The target is an ArsR family transcriptional regulator.

Target sequence: MTVIPALTPDQLSLLADAFRLLGDPTRLRIVMHCMDGPRSVGAIACELGLSQPLVSHHLRLLRTARLLRAVRQARHVFYTVSDHHISHMIADLAAHMAEKTTDQDAAQHP

Starting antibody Fv, with its heavy (H:) and light (L:) chains each numbered sequentially: VH: QVQLVQSGAEVKKPGASVKVSCKASGYDFELFYIHWVRQAPGQGLEWMGYIWPRNGTTKYNEKFKGKATMTSDTSASTAYMELSSLRSDDTAVYYCARTFLVDNPFKYWGQGTTVTVSS VL: DIVMTQSPSTLSASVGDRVTITCKASQSIDNYLAWYQQKPGKAPKLLISDASILLFGVPSRFSGSGSGTEFTLTISSLQPDDFATYFCQQYKYLPLTFGQGTKLEIK

Structure prediction before any mutation:
């Protein structure tokens, strides 16, 4: 039996801000790419076809909102999703959206 | 580090079944699709289908419906593919591969499992 | 099903050569096209996604181009490590389908 926790007004505002940040397609692509495994700014930029300054900007927003966390290894910084709650939510919504678009067994597109 | 380690080679007679495993490590197993791809000797690659371990949803290439059955065990971080009623033309290497979305290319692959079907 | 047709089936070349492999789709797949390299006894290795995006760590001598129905993989200066079989794959429509492969052999 799961009890839904009560949120303070400040916590509710933080949650709303997190959803607003994820509402940007570019930030969402960056988050999903980091779910696939830890990624440096260079790897994200290269593999998503984005400029490094743009990626760095979005990563700062996502890190500040605690949607991603930074892990340092030697001279490099890698980004990954903060915790399994964020990963589970994104994966569930992505799968749900794919089901709605593939009722007739067509390939899914975001 | 993402790894997919598959079970060892199998030699079977026609009419038998085989169950190939794909053990995942280095990531949250239930959140990612596991695809199965076959490669007959000297041939190209054929996509067989996928499973999403989080809820068990499967999708099969029509060619392999009734031949292949895909399952998973989240507690063991392992995906399975069973081939039934084996024939000699089922002789192939079978790969598992991981994706986040169904329409992603395959970055992470298992090492492959050789299944040989002979009388 | 989307049929992916590669040409040539076999290509002989020397170290240092510029080689080009083509892949044609039976209908438009936009840019949902990947290229893989496979060496004997090994799983395929993803080189290029979305027709032209080089995966991080893949040598820059590899490049991809095309959209819609015609795609090319180019190796600008062939190295000994590049002798392998190459496959294209579309991922716009289910079932996912691969080209039949191009074997790149040393001359």
């Amino acid at each position: 039996m799961t009890v839904i926790p009560a949120l303070t007004p400040d916590q509710l505002s933080l949650l709303a801000d997190a959803f607003r940040l994820l509402g940007d397609p570019t930030r969402l692509r960056i988050v999903m790419h980091c779910m696939d495994g830890p990624r440096s700014v260079g790897a994200i930029a290269c593999e998503l076809g984005l400029s490094q300054p743009l990626v760095s900007h979005h990563l700062r927003l996502l890190r500040t909102a605690r949607l991603l966390r930074a892990v340092r290894q030697a001279r490099h910084v890698f980004y990954t999703v903060s915790d399994h709650h964020i990963s589970h939510m994104i994966a569930d919504l992505a799968a749900h959206m794919a089901e709605k678009t593939t009722d007739q067994d067509a390939a899914q597109h975001p | 580090q993402v790894q997919l380690v598959q079970s060892g080679a199998e030699v079977k007679k026609p009419g038998a079944s085989v169950k190939v495993s794909c053990k995942a490590s280095g990531y949250d197993f239930e959140l990612f699709y596991i695809h199965w791809v076959r490669q007959a000797p000297g041939q190209g690659l054929e996509w067989m289908g996928y499973i999403w371990p989080r809820n068990g949803t499967t999708k099969y290439n029509e060619k392999f419906k009734g031949k292949a059955t895909m399952t998973s065990d989240t507690s063991a971080s392992t995906a399975y593919m069973e081939l039934s009623s084996l024939r000699s033309d089922d002789t192939a290497v079978y790969y598992c591969a991981r994706t986040f979305l169904v329409d992603n290319p395959f970055k992470y692959w298992g090492q492959g499992t050789t299944v040989t079907v002979s009388s | 099903d989307i049929v992916m047709t590669q040409s040539p089936s076999t290509l002989s070349a020397s170290v240092g050569d510029r080689v080009t492999i083509t892949c044609k789709a039976s209908q438009s797949i936009d840019n949902y096209l990947a290229w893989y390299q496979q060496k004997p006894g090994k799983a395929p290795k993803l080189l290029i996604s979305d027709a032209s995006i080089l995966l991080f760590g893949v040598p820059s001598r590899f490049s991809g181009s095309g959209s819609g129905t015609e795609f090319t993989l180019t190796i600008s200066s062939l190295q000994p490590d590049d002798f392998a079989t190459y496959f294209c794959q579309q991922y716009k429509y289910l079932p996912l389908t691969f080209g039949q492969g191009t074997k790149l052999e040393i001359k």

All structures and outcomes here are computed rather than measured, so each statement about binding is a prediction from a modelled interface.

## Mutant 1: H:L31Y

Tyrosine replaces H:Leu31 in CDR-H1, which packs against Ser87, His88 and Ala91 on a target helix (target residues carry no prefix). This is predicted to impair binding relative to the parent, meaning the best design so far. The mutant cannot be placed on the target with confidence. A plausible reading is that the aromatic ring is too bulky for the space leucine fills. The starting design remains the parent.

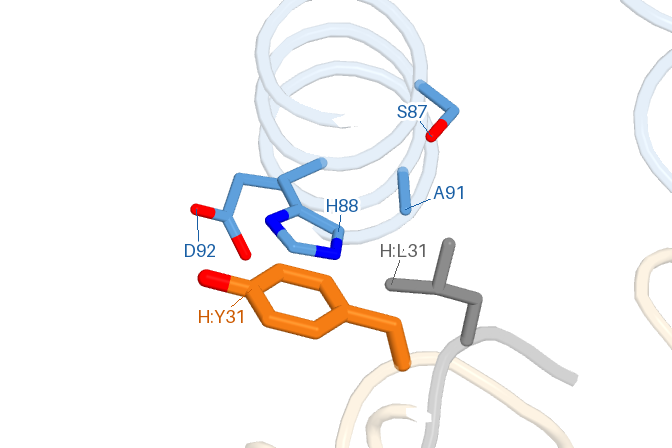
H:L31Y, with the old side chain in gray, the new one in orange and target residues Ser87, His88, Ala91 and Asp92 in blue. Here and below, any dashes link polar atoms that lie close in one sampled model; only those that persist from model to model count as bonds in the text.

## Mutant 2: H:R54N

H:Arg54 in CDR-H2 lies against His88 and Asp92, forming a salt bridge with the latter. Replacing it with asparagine is predicted to be damaging. No reliable binding geometry emerges, perhaps because the short, neutral amide offers neither the reach nor the charge to pair with Asp92.

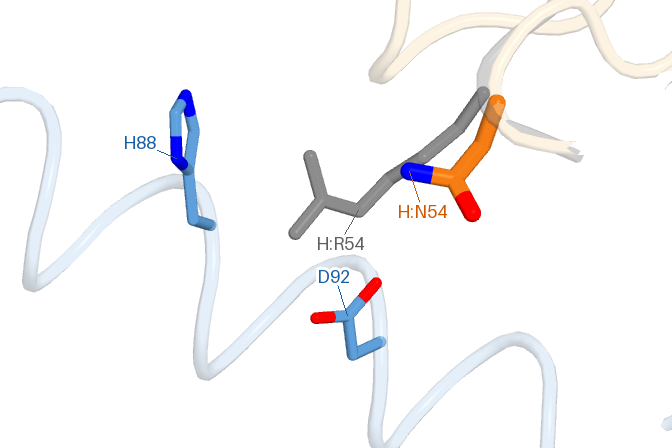
H:R54N laid onto the parent's pose, beside target residues His88 and Asp92.

## Mutant 3: H:R98N

Asparagine takes the place of H:Arg98 in CDR-H3. This arginine engages Asp36 through packing, a salt bridge and a hydrogen bond to its backbone. Predicted binding is reduced, and the arrangement of the complex is uncertain. Arginine's broad guanidinium group can address a carboxylate and a backbone carbonyl together, which asparagine probably cannot manage here.

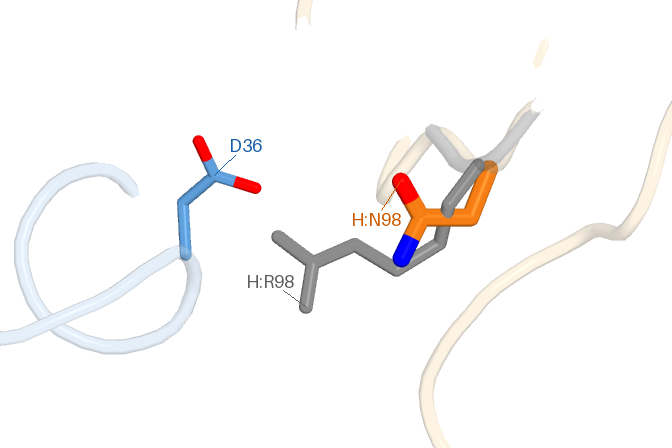
H:R98N superposed on the parent's pose, with target residue Asp36.

## Mutant 4: L:L55Q

L:Leu55 in CDR-L2, which only grazes Cys46 and Glu47, becomes glutamine. The replacement is predicted to impair binding, and the model gives no dependable placement. Such faint contacts do not explain the result. The hydrophobic leucine may instead support its own loop, where L:Ile53 and L:Phe56 both meet Glu47.

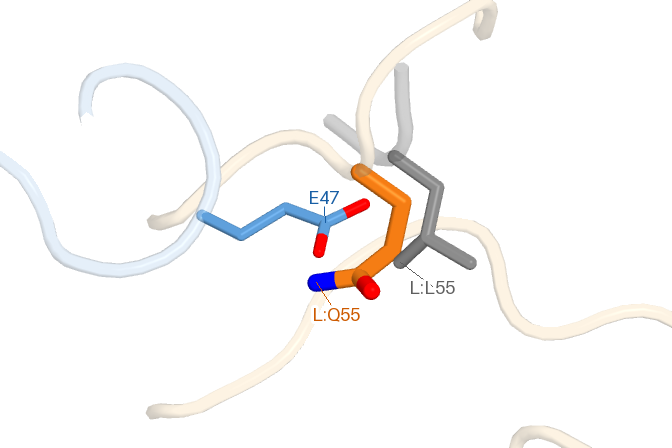
L:L55Q next to target residue Glu47.

## Mutant 5: H:F100L

Leucine replaces H:Phe100 in CDR-H3, whose ring rests on a nonpolar patch formed by Met32, Met35 and Ala91. Predicted binding is greatly improved. H:Leu100 keeps both methionines but no longer touches Ala91, while H:Asp103 gains packing against His109. The smaller side chain may fit the methionines more comfortably and let the loop settle, a reminder that more bulk need not mean better packing. This mutant becomes the parent.

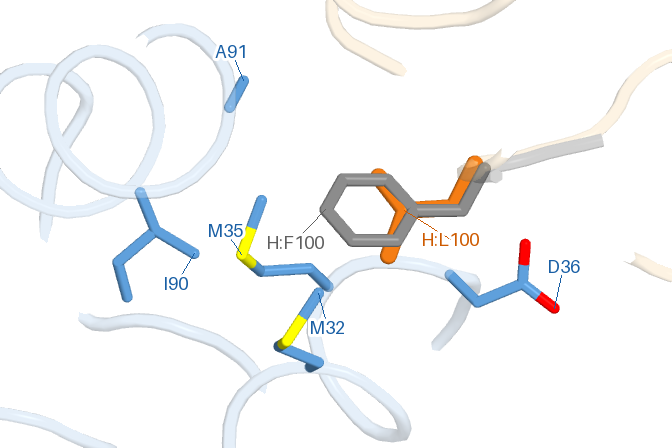
H:F100L among target residues Met32, Met35, Asp36, Ile90 and Ala91.

## Mutant 6: L:Y32T

In the new parent, L:Tyr32 of CDR-L1 leans on His109 near the target's C terminus. Threonine here is predicted to be tolerated, with little change either way. It makes no lasting target contact, and H:Asp103 also loses its packing on Gln108 and His109. That suggests these contacts with the target's tail contribute little. With no gain, the parent keeps its tyrosine.

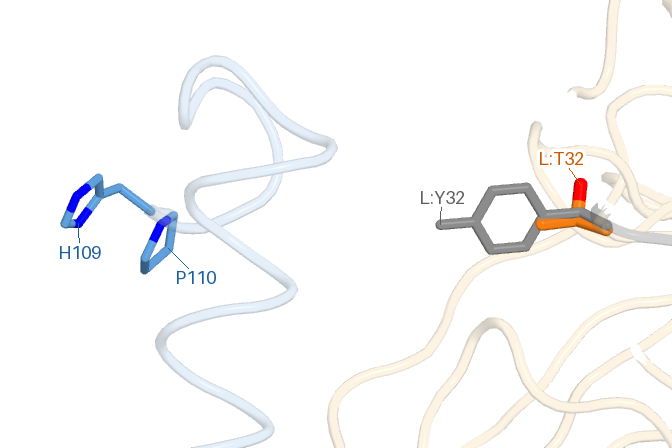
L:Y32T with target residues His109 and Pro110.

## Mutant 7: L:L55K

L:Leu55, at the fringe of Cys46 and Glu47, now becomes lysine. This is predicted to be damaging. The lysine does pack against Glu47 and form a salt bridge with it, while H:Asp103 and L:Tyr32 lose their contacts with the tail. Similar losses are tolerated in L:Y32T, so they are an unlikely cause. Since glutamine and lysine both fare poorly, leucine's hydrophobic character may matter more than an added ion pair. Leucine stays.

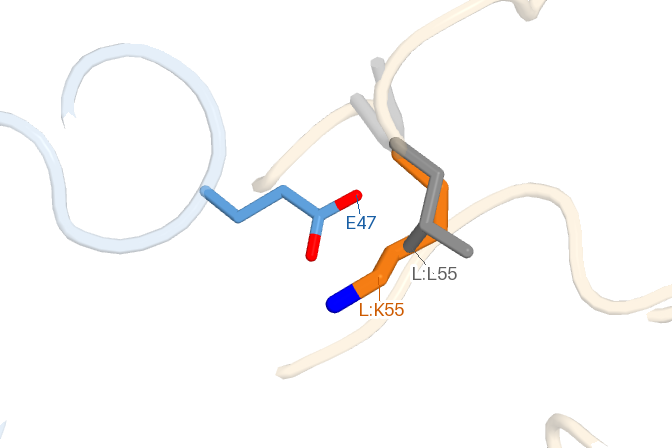
L:L55K alongside target residue Glu47.

## Mutant 8: H:K107R

H:Lys107 in CDR-H3 forms a salt bridge with Glu47 while sitting close to the like charge of Arg39. Its replacement by arginine is predicted to be advantageous. The bridge and the nearby like charge both persist, but H:Arg107 also packs against Arg39. Flat guanidinium groups spread their charge and can stack, which may explain the benefit. The gain comes even though H:Arg54 loses packing on His88, and H:Asp103 on Gln108 and His109. The parent now carries H:F100L/H:K107R.

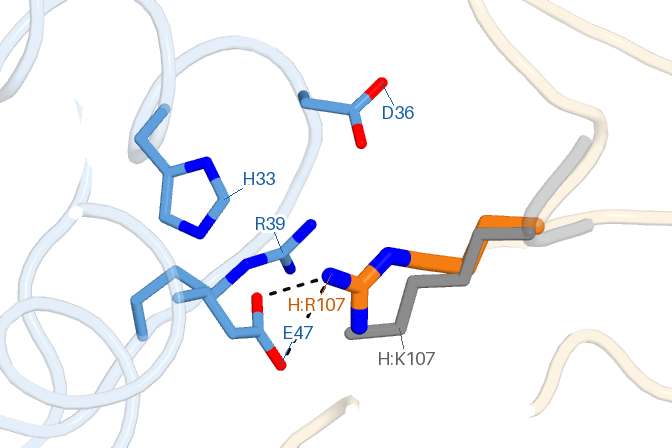
H:K107R with target residues His33, Asp36, Arg39 and Glu47.

## Mutant 9: H:R54M

Methionine replaces H:Arg54, which in this parent packs against Asp92 and pairs with its charge. Predicted binding is sharply reduced. The antibody adopts a different pose, with H:Met54 against Val81, Asp83 and Ser87. Methionine retains much of arginine's length but is neutral, so the result suggests that the salt bridge helps hold the antibody in position.

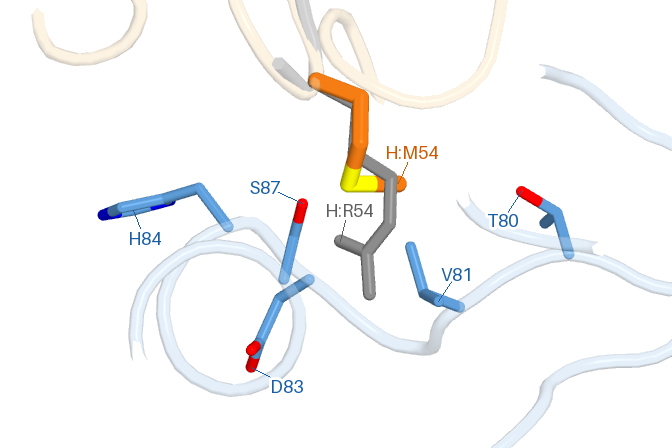
H:R54M with the parent laid onto the mutant's pose, showing target residues Thr80, Val81, Asp83, His84 and Ser87.

## Mutant 10: H:R107S

H:Arg107, lying against Arg39 and bridging to Glu47, becomes serine. The replacement is predicted to impair binding severely. No trustworthy complex is available to inspect, but serine is uncharged and probably too short to reach either partner. Any relief from repulsion by Arg39 appears not to compensate.

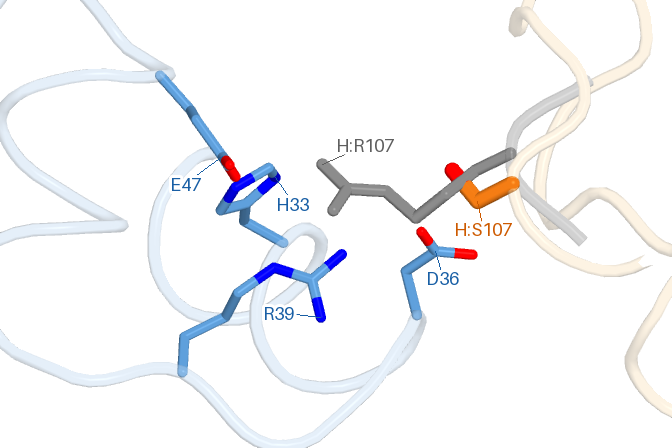
H:R107S near target residues His33, Asp36, Arg39 and Glu47.

## Mutant 11: H:R54S

Serine is next placed at H:Arg54, the salt-bridge partner of Asp92. It is predicted to be highly damaging, and the antibody's position is left unresolved. Asparagine, methionine and serine differ in size and polarity, yet all lack a positive charge, which is the simplest explanation for their shared outcome. Arginine is retained.

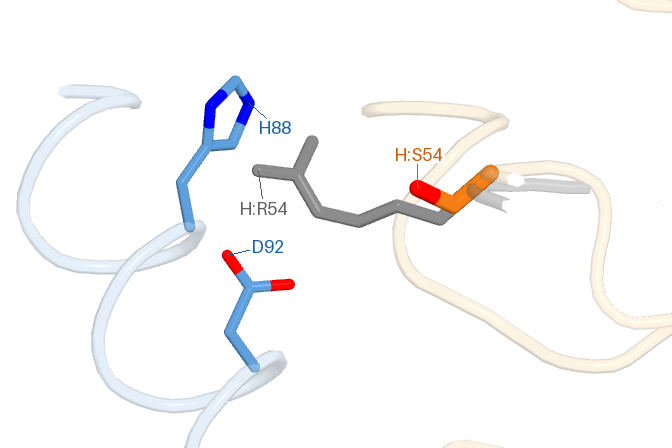
H:R54S laid onto the parent's pose, with target residues His88 and Asp92.

## Mutant 12: H:R107H

Histidine replaces H:Arg107, which contacts Arg39 and Glu47. Predicted binding is greatly reduced, with no convincing placement on the target. Histidine is flat, like the tip of arginine, but shorter and mostly uncharged at neutral pH. Taken with lysine and serine, it points to a need for both length and positive charge at this position. The parent is unchanged.

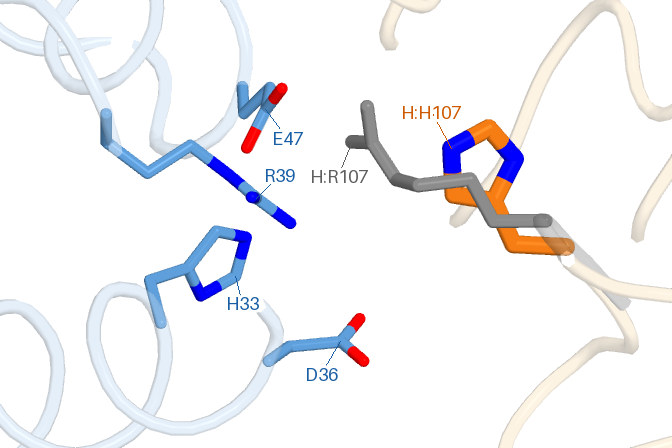
H:R107H beside target residues His33, Asp36, Arg39 and Glu47.

## Mutant 13: H:L31I

H:Leu31, resting on Ser87, His88 and Ala91, is exchanged for its isomer isoleucine. This is predicted to improve binding. H:Ile31 touches the same residues, but its neighbours do more: H:Asp28 gains packing on His88, and H:Arg54 both packs against that histidine and hydrogen-bonds to it. Branching closer to the backbone may seat the loops better against the helix, without the bulk of tyrosine. The replacement joins the parent.

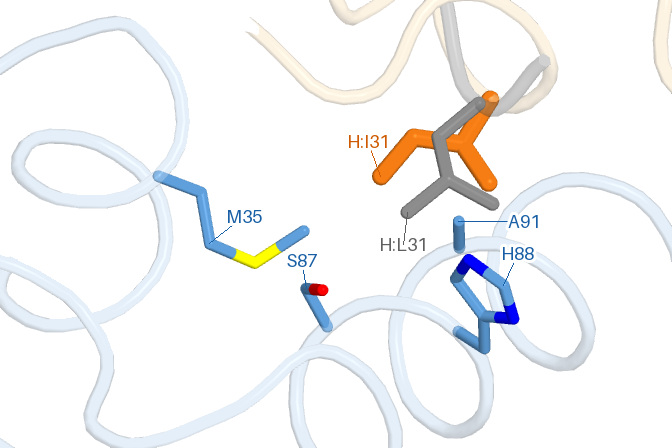
H:L31I with target residues Met35, Ser87, His88 and Ala91.

## Mutant 14: L:K92R

Arginine replaces L:Lys92 in CDR-L3, which only brushes Gln108. Predicted binding is essentially unchanged. L:Arg92 finds no consistent partner, although L:Phe56 gains packing on Cys46 elsewhere. Unlike H:Arg107, this arginine seems to have nothing to engage with its larger head group. It is not carried forward.

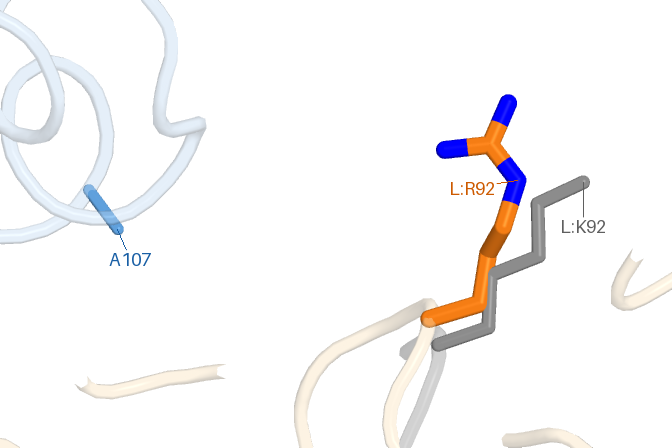
L:K92R near target residue Ala107.

## Mutant 15: H:Y50F

H:Tyr50 in CDR-H2 has no persistent contact with the target, and replacing it with phenylalanine removes only its hydroxyl. The change is predicted to be tolerated, with no clear gain. H:Phe50 likewise has no regular partner, and L:Phe56 again picks up Cys46. The hydroxyl appears to matter little, and the parent stays as it is.

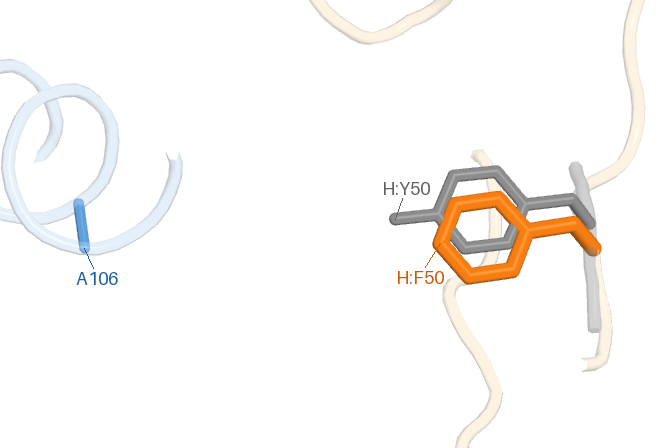
H:Y50F with target residue Ala106.

## The resulting design and the target's preferences

The best design of the series is H:L31I/H:F100L/H:K107R. Its interface is modelled with confidence, and its predicted binding is greatly improved over the start.

Final sequence: VH: QVQLVQSGAEVKKPGASVKVSCKASGYDFEIFYIHWVRQAPGQGLEWMGYIWPRNGTTKYNEKFKGKATMTSDTSASTAYMELSSLRSDDTAVYYCARTLLVDNPFRYWGQGTTVTVSS VL: DIVMTQSPSTLSASVGDRVTITCKASQSIDNYLAWYQQKPGKAPKLLISDASILLFGVPSRFSGSGSGTEFTLTISSLQPDDFATYFCQQYKYLPLTFGQGTKLEIK

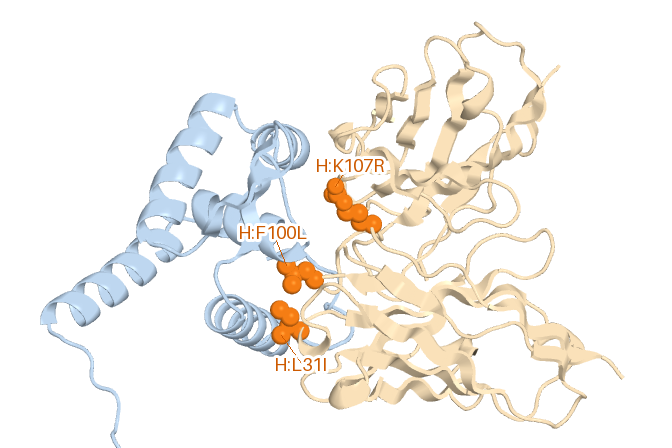
The whole final complex, with the target in pale blue, the antibody in pale orange and the side chains that differ from the start as orange spheres.

The predictions favor long, positively charged side chains facing the target's acidic residues: H:Arg54 at Asp92, H:Arg98 at Asp36 and H:Arg107 at Glu47. At the last of these, arginine is preferred to lysine, probably because it also packs against Arg39.

On the packing surfaces, they favor medium-sized aliphatic residues, with H:Leu100 on Met32 and Met35, and H:Ile31 on Ser87, His88 and Ala91. Around these, H:Phe32 meets Met35 and Asp36, H:Trp52 meets Ala95, and L:Ile53 and L:Phe56 lie on the helix bearing Glu47, though no mutant tests their importance. L:Leu55 is best kept despite its marginal contact, whereas L:Tyr32, L:Lys92 and H:Tyr50 accept the replacements tried without benefit.

The predictions argue against neutral residues in place of the three arginines, aromatic rings in place of H:Ile31 or H:Leu100, and polar or charged replacements for L:Leu55, even one that adds a salt bridge.